Q: How can a small helical protein grip a surface that mixes acidic side chains, greasy patches and exposed loop backbone?

A: It has to offer charge, nonpolar surface and hydrogen bonds, each in its place. Here the target is a SUKH-4 immunity protein from an actinomycete toxin-antitoxin system, facing a 66-residue, two-helix minibinder. None of these binders has been made or assayed, so structures and outcomes alike are predictions.

Q: The target sequence is: MDHPLGFALTDESGTRAAAGRTLRLIGHVHSPAEFLIGEDTADATVWVLDVARGELHPLNRDRERTERFLAAFGAYLHDGPPAPAPMVLDARQAAERLALLRAGKVAPRAPARPAVPHRKRLRRLLEALERADPDALAASWWCGSIEQAKDDLL

The starting binder is: MSEEERRRRRRERRIRYYRRKLKKLFKMGDKYVKNSENAAQWRFLFIRALEKLIREMLYYLEEFEE

Structure prediction before any mutation:
């Protein structure tokens, strides 16, 4: 299942040794060639494996808490402004879309209402994350996403 | 104040808003690129946020041109 923050949890099993741990593979971030998500078979902790560097980054105390984090970030994003229509990657196609908007040939997207104010979304997010796995707030893979959420950039 | 002046001022406020957001995003990107730990994760978050801001700018800056 794909998540807007690039996480994909899978049913696929397999193991991988890294940095003194044996990980049962449960997914990836971005692509399986870049980052794998694994559950340490000895203590159930969840890690992100940087495949190129062979380095482990902490994720969560266990898989259930990782799933709760994914759900919390999902709710945070859902309560915000809706995503714009899919962006055209080709510069020519983007220019054509813009020209149509300027000429009034297509309607601008109606503003999403009501979006929950950022301050409330952030408070709900941080409370949910702290309830689920407070240690992950300080030093984990999630720190970048949390910082972007605090700055209303996520 | 005329209707056209109100539209112009709203457009200017939106431009200033997106400039602030872009400045903050690039400051955050500089910080994260210089920290080698999690560099690939930070680049993903930066590109994702930039794409989102660009999409918003394209749709909202054209909202009131007639």
């Amino acid at each position: 299942m794909d998540h807007p923050l690039g996480f994909a949890l899978t049913d696929e099993s397999g193991t991988r040794a890294a940095a003194g741990r044996t990980l049962r593979l449960i997914g990836h971030v971005h692509s399986p060639a870049e980052f794998l998500i694994g559950e340490d078979t000895a203590d159930a902790t969840v890690w992100v494996l940087d495949v190129a560097r062979g380095e482990l980054h902490p994720l969560n105390r266990d898989r259930e808490r990782t799933e709760r984090f994914l759900a919390a970030f999902g709710a945070y994003l859902h309560d915000g402004p809706p995503a714009p229509a899919p962006m055209v990657l080709d510069a020519r196609q983007a220019a054509e879309r813009l020209a149509l908007l300027r000429a009034g040939k297509v309607a601008p997207r109606a503003p999403a209402r009501p979006a929950v104010p950022h301050r409330k979304r952030l408070r709900r997010l941080l409370e949910a994350l702290e309830r689920a796995d407070p240690d992950a707030l300080a030093a984990s893979w999630w720190c970048g996403s949390i910082e972007q959420a605090k700055d209303d950039l996520l | 104040m005329s209707e056209e002046e109100r539209r112009r001022r709203r457009r200017e406020r939106r431009i200033r808003y997106y400039r602030r957001k872009l400045k903050k995003l690039f400051k955050m990107g500089d910080k994260y690129v210089k920290n080698s730990e999690n560099a690939a994760q930070w680049r993903f978050l930066f590109i994702r946020a930039l794409e989102k801001l660009i999409r918003e700018m394209l749709y909202y800056l054209e909202e009131f041109e007639e």

Each candidate modifies the running best, initially this binder. What comes of changing arginine 55 to histidine?

A: Arg55, in the binder's second helix, rests against the target's Pro84 and Met87. The candidate ranks about the same and is set aside. Histidine keeps both contacts, suggesting that this packing does not require arginine.

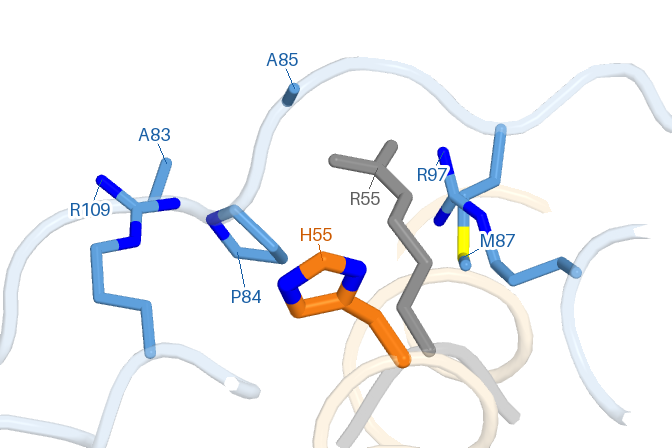
Arginine 55 (gray, old) to histidine (orange, new), with target residues including Pro84 and Met87 in blue. These views use one predicted model apiece and draw its polar contacts as dashes; some don't hold up in repeat predictions, and the text doesn't count them.

Q: What about leucine 45 to phenylalanine?

A: This second-helix leucine lies against the target's Gly144, and its backbone hydrogen-bonds to Gln148. The calculation strongly disfavors the replacement, and no reliable bound arrangement emerges. Glycine lets a neighboring helix come very close, so there may be no room for a rigid ring.

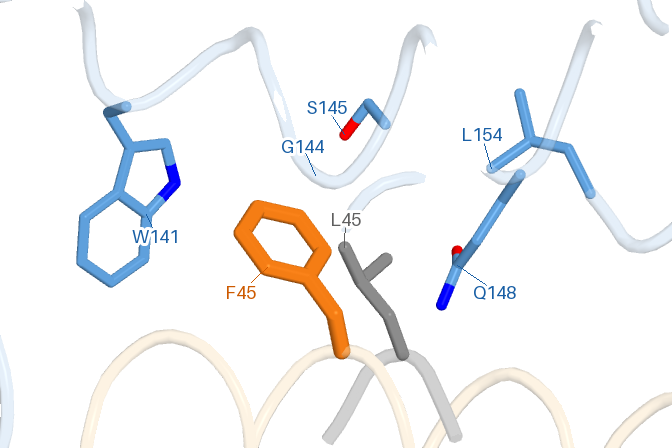
Leucine 45 to phenylalanine, near the target's Gly144 and Gln148.

Q: And glutamate 51 to glutamine?

A: Glu51, on the same helix, only grazes the target's Met87. The ranking hardly moves, so glutamate stays. Glutamine finds no lasting partner, and the charge here seems unimportant.

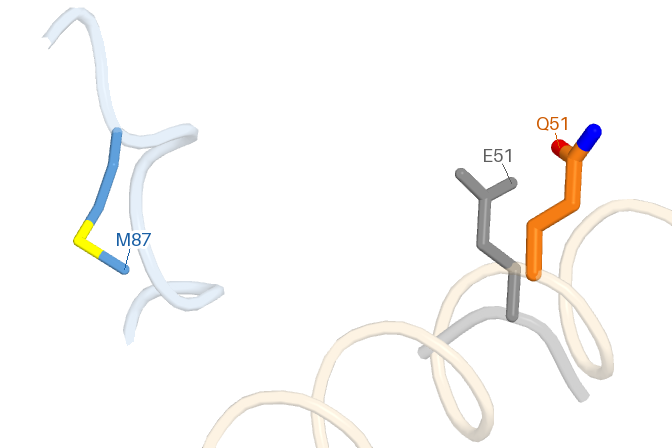
Glutamate 51 to glutamine, beside the target's Met87.

Q: How does glutamate 62 to leucine fare?

A: Glu62, at the end of the second helix, has no consistent contact with the target. The candidate ranks better and becomes the running best. The binder shifts, and leucine meets the target's Arg97, Leu98 and Leu101. Binder Arg7 also reaches target Ala107, and binder Arg11 reaches Leu101 and Pro108. A nonpolar side chain probably settles on this leucine-rich patch where a carboxylate would rather stay in water.

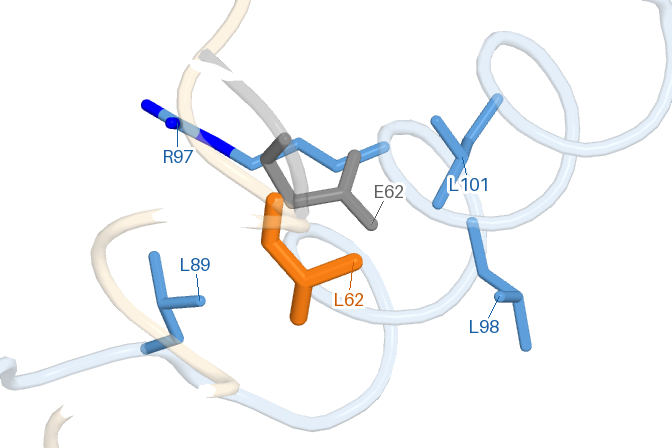
Glutamate 62 to leucine near the target's Arg97, Leu98 and Leu101, with the old binder laid onto the new pose.

Q: What if arginine 11 to lysine is paired with asparagine 38 to glutamate?

A: First-helix Arg11 leans on the target's Leu101 and Pro108, while Asn38, in the connecting loop, brushes the target's His57. The pair is expected to hurt and is dropped. Neither new residue holds a contact, and binder Arg7 and Arg14 lose theirs. Lysine may lack the flat packing surface of arginine, but either replacement could be responsible.

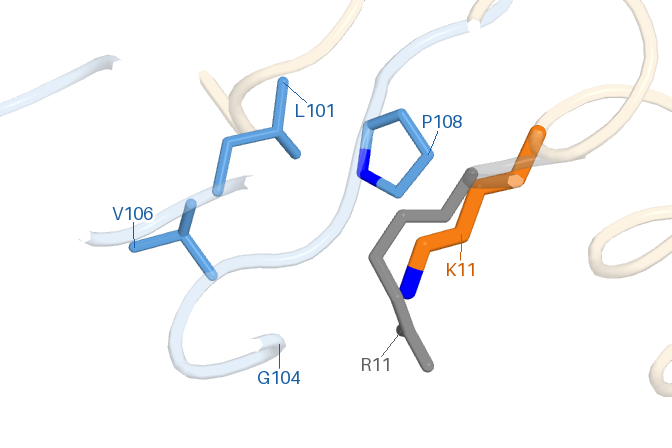
Arginine 11 to lysine, near the target's Leu101 and Pro108.

Q: What happens with phenylalanine 64 to glycine?

A: Phe64, in the binder's tail, nestles against the target's Arg97, Leu100 and Val106. The calculation is indifferent, and phenylalanine remains. Glycine merely skims the target's Ala107, Pro108 and Arg109. The contacts do not explain why losing the ring costs so little.

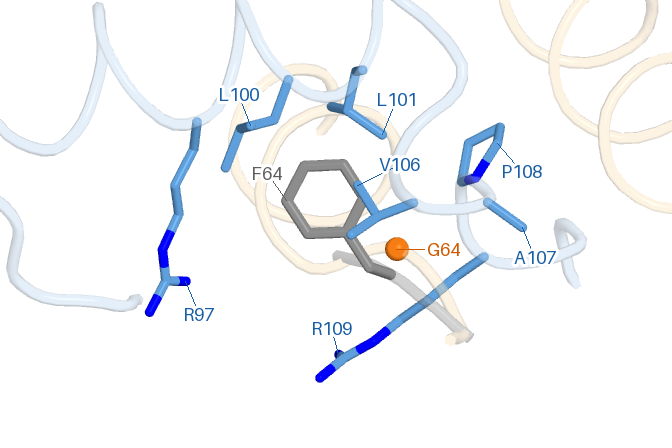
Phenylalanine 64 to glycine, with the target's Arg97, Leu100 and Val106 to Arg109.

Q: And tyrosine 32 to phenylalanine, along with leucine 45 to valine?

A: First-helix Tyr32 packs against and hydrogen-bonds to the target's Glu147, and Leu45 covers the target's Gly144. This candidate ranks far worse and is discarded. It yields no dependable model of the complex. Phenylalanine lacks the hydroxyl, while valine is shorter and less comfortable in a helix, so either could be at fault.

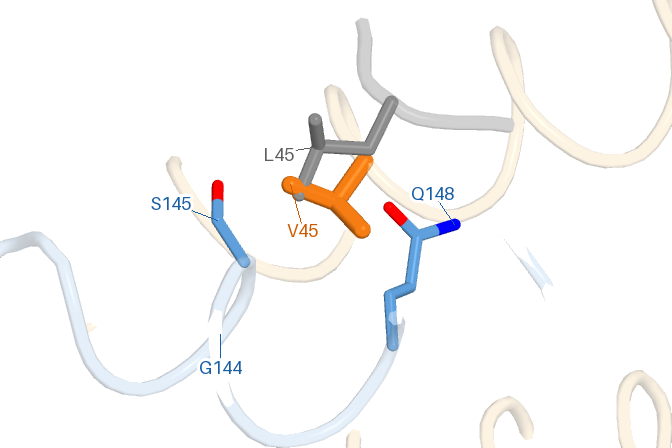
Leucine 45 to valine, near the target's Gly144, Ser145 and Gln148.

Q: Does glutamate 4 to asparagine matter?

A: Glu4, near the start of the first helix, has no regular partner on the target. The replacement is expected to make little difference and is not kept. Asparagine is equally unengaged, as one might expect at a position facing water.

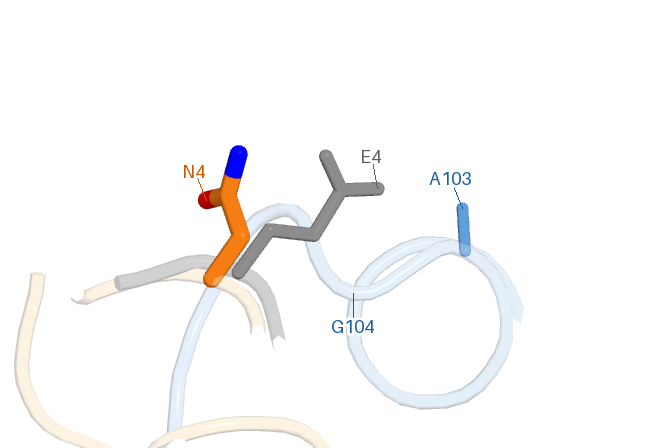
Glutamate 4 to asparagine, near the target's Ala103 and Gly104.

Q: How about arginine 14 to glutamate with tyrosine 59 to lysine?

A: First-helix Arg14 hydrogen-bonds to the backbone of the target's Arg109. Second-helix Tyr59 also bonds to that arginine, and packs against it and Pro84. The calculation disfavors the pair, so both originals stay. Glutamate now touches the target's Pro111, and lysine its Pro84 and Met87. Losing both bonds to Arg109 is a plausible cause, though their shares cannot be separated.

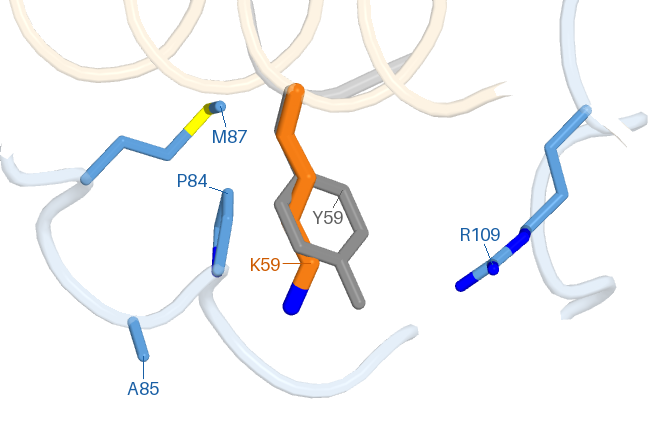
Tyrosine 59 to lysine, with the target's Pro84, Met87 and Arg109.

Q: What does glutamine 41 to tyrosine do?

A: Gln41, early in the second helix, lies on the target's Trp141 and hydrogen-bonds to its backbone. The replacement is expected to help and joins Leu62 in the running best. Tyrosine keeps the packing against Trp141, adds the target's Val29, and bonds to the backbone of its Leu5. The ring probably covers more nonpolar surface while delivering a hydroxyl to a polar partner.

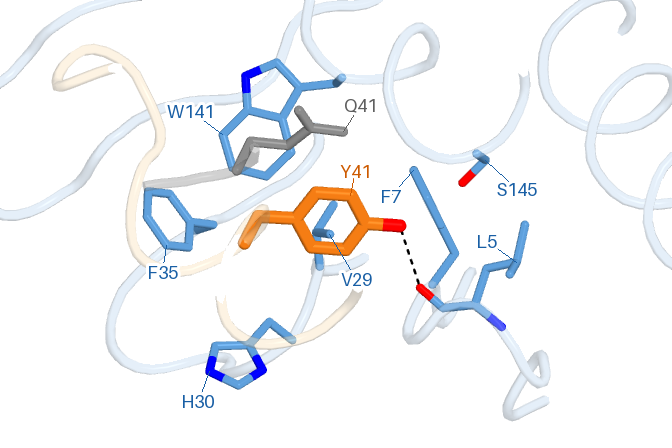
Glutamine 41 to tyrosine, among the target's Leu5, Val29 and Trp141.

Q: And arginine 7 to histidine?

A: Arg7, in the first helix, touches the target's Ala107. The candidate ranks about level, leaving the running best unchanged. Histidine makes the same contact, and gains and losses elsewhere appear to balance.

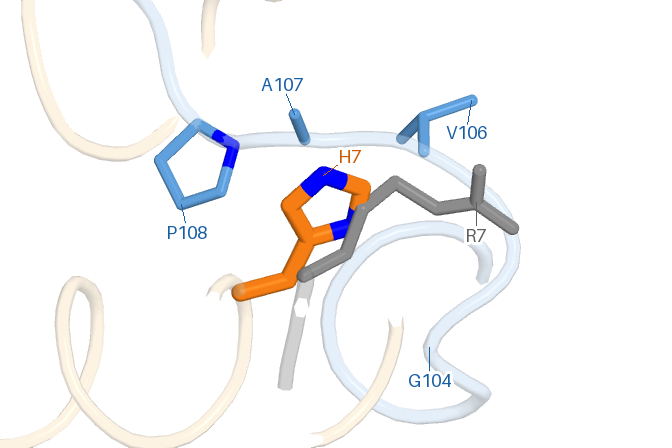
Arginine 7 to histidine, beside the target's Ala107 and Pro108.

Q: What about leucine 61 to isoleucine?

A: Leu61, late in the second helix, sits just within reach of the target's Leu101 and Pro108. Isoleucine ranks worse and is not adopted. It grazes the same residues, so direct contacts offer no explanation. Branching near the backbone may unsettle the helix, and nearby binder Glu63 does lose its salt bridge to the target's Arg97.

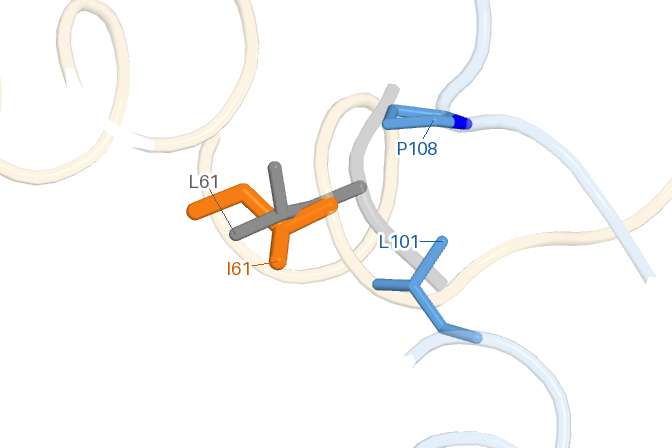
Leucine 61 to isoleucine, near the target's Leu101 and Pro108.

Q: How does lysine 24 to glutamate turn out?

A: First-helix Lys24 lies alongside the target's Asp151. The replacement is expected to hurt badly, so lysine stays. Glutamate makes only glancing contact with the target's Asp151 and Leu153, and the distant binder residues Arg7 and Arg11 lose contacts too. Repulsion from the target's acidic stretch is the likely cause.

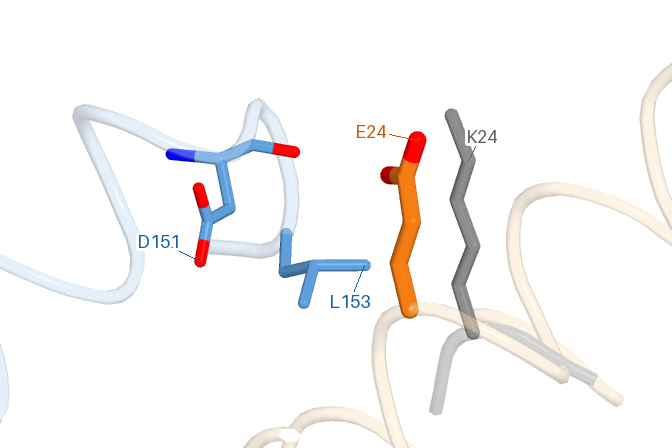
Lysine 24 to glutamate, beside the target's Asp151 and Leu153.

Q: And asparagine 38 to tryptophan, together with phenylalanine 44 to leucine?

A: Loop residue Asn38 now rests on the target's Trp141, and second-helix Phe44 on its Leu5, Gly6 and His30. The pair is heavily disfavored by the calculation and left behind. No trustworthy placement of the binder results. Tryptophan might crowd the site, or leucine might leave a gap where the ring lay.

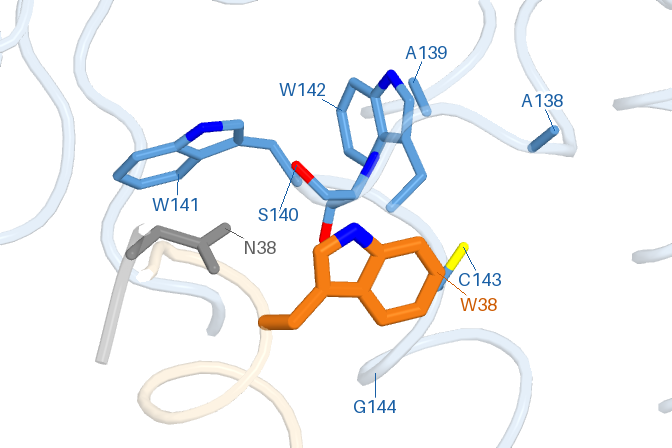
Asparagine 38 to tryptophan near the target's Trp141, with the variant laid onto the earlier design's pose.

Q: What follows from tyrosine 41 to phenylalanine?

A: Tyr41 bonds to the target's Leu5 backbone and touches its Val29 and Trp141. The candidate ranks worse, and tyrosine is retained. Phenylalanine sits against the target's Trp141 and Gly144, without the hydrogen bond or the Val29 contact. Only the hydroxyl differs, which suggests that it holds the ring in position.

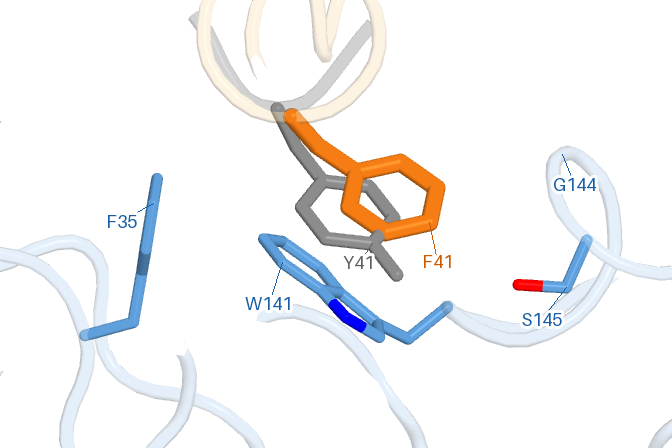
Tyrosine 41 to phenylalanine near the target's Trp141 and Gly144, with the old binder laid onto the new pose.

Q: And leucine 61 to lysine?

A: Leu61 has only its light contact with the target's Leu101 and Pro108. The calculation disfavors lysine, so leucine stays. The binder shifts, lysine finds no stable partner, and binder Arg7 and Arg11 lose their hold on target Ala107 and Leu101. Taken with isoleucine, this hints that leucine's shape helps position this end of the binder.

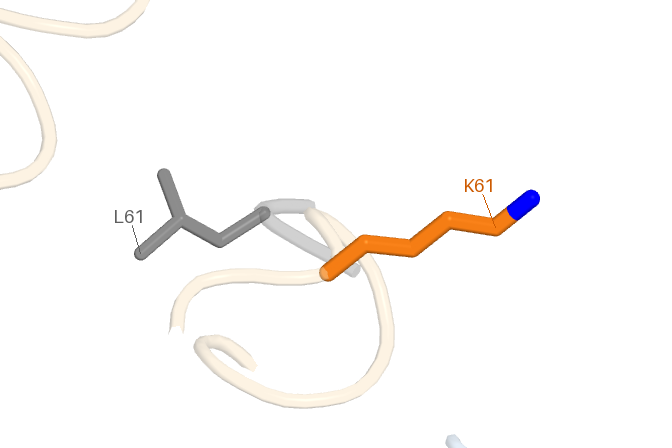
Leucine 61 to lysine, with the old binder laid onto the new pose and no target residue close enough to draw.

Q: What about arginine 7 to histidine combined with glutamate 63 to threonine?

A: Arg7 touches the target's Ala107. Glu63, in the tail, packs against the target's Met87 and Arg109, forms salt bridges with Arg97 and Arg109, and pairs its backbone with that of Arg109. The calculation favors this candidate, making it the running best. Threonine gives up the salt bridges but still touches Met87 and hydrogen-bonds to Arg109. Histidine now bonds to the target's backbone at Gly104 and Val106 and packs along that loop, while binder Arg8 bonds to the target's Ala103 backbone. Since histidine alone is neutral, threonine seems necessary, perhaps by letting the loop settle against the first helix. Whether it would help without histidine is unknown.

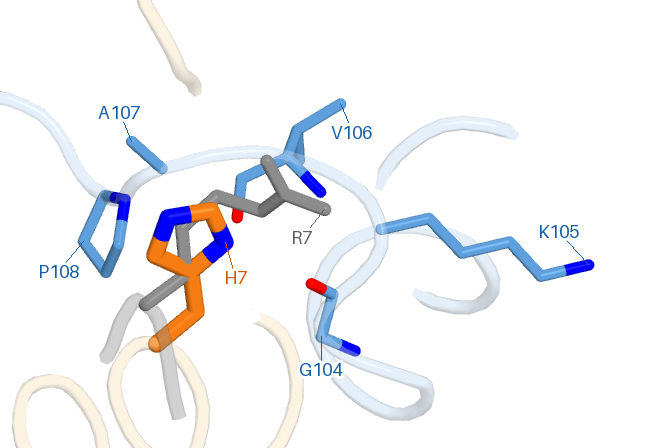
Arginine 7 to histidine, along the target's loop from Gly104 to Pro108.

Q: Which design is best overall?

A: The one carrying His7, Tyr41, Leu62 and Thr63. It ranks far better than the start, with a confidently predicted interface.

Its sequence is: MSEEERHRRRRERRIRYYRRKLKKLFKMGDKYVKNSENAAYWRFLFIRALEKLIREMLYYLLTFEE

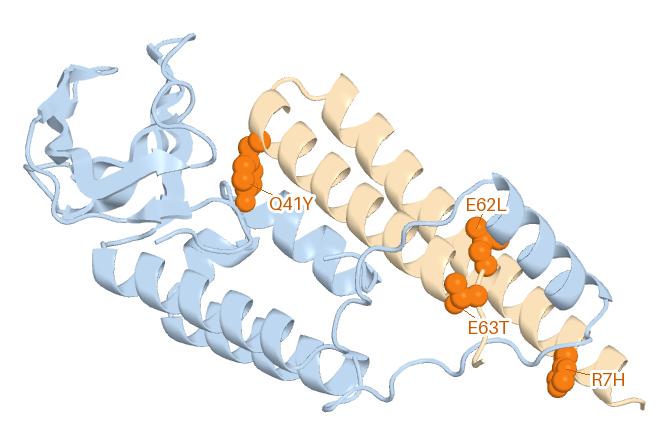
The final complex, with the target pale blue, the binder pale orange and side chains that differ from the start as orange spheres.

Q: What does this target want from a binder?

A: Near the target's Trp141 and Gly144, the predictions favor a close fit: leucine at binder position 45, and at 41 a ring bearing a hydroxyl that reaches the target's Leu5 backbone. Opposite the target's acidic Glu147, Asp151 and Asp152, the favored design presents lysines at 21, 24 and 31, plus Tyr32.

At the other end, the predictions favor leucine at binder position 62 against the target's Leu98, leucine beside it at 61, and His7 together with Thr63 along the target's Gly104 to Arg109 loop. Binder Arg11, Arg14, Tyr32, Asn38, Phe44 and Tyr59 are prudent to keep, though each is replaced only as part of a pair. Positions 4, 51, 55 and 64 tolerate the replacements tried.

The predictions argue against a bulky ring at binder position 45, negative charge at 24, isoleucine or lysine at 61, and losing the hydroxyl at 41.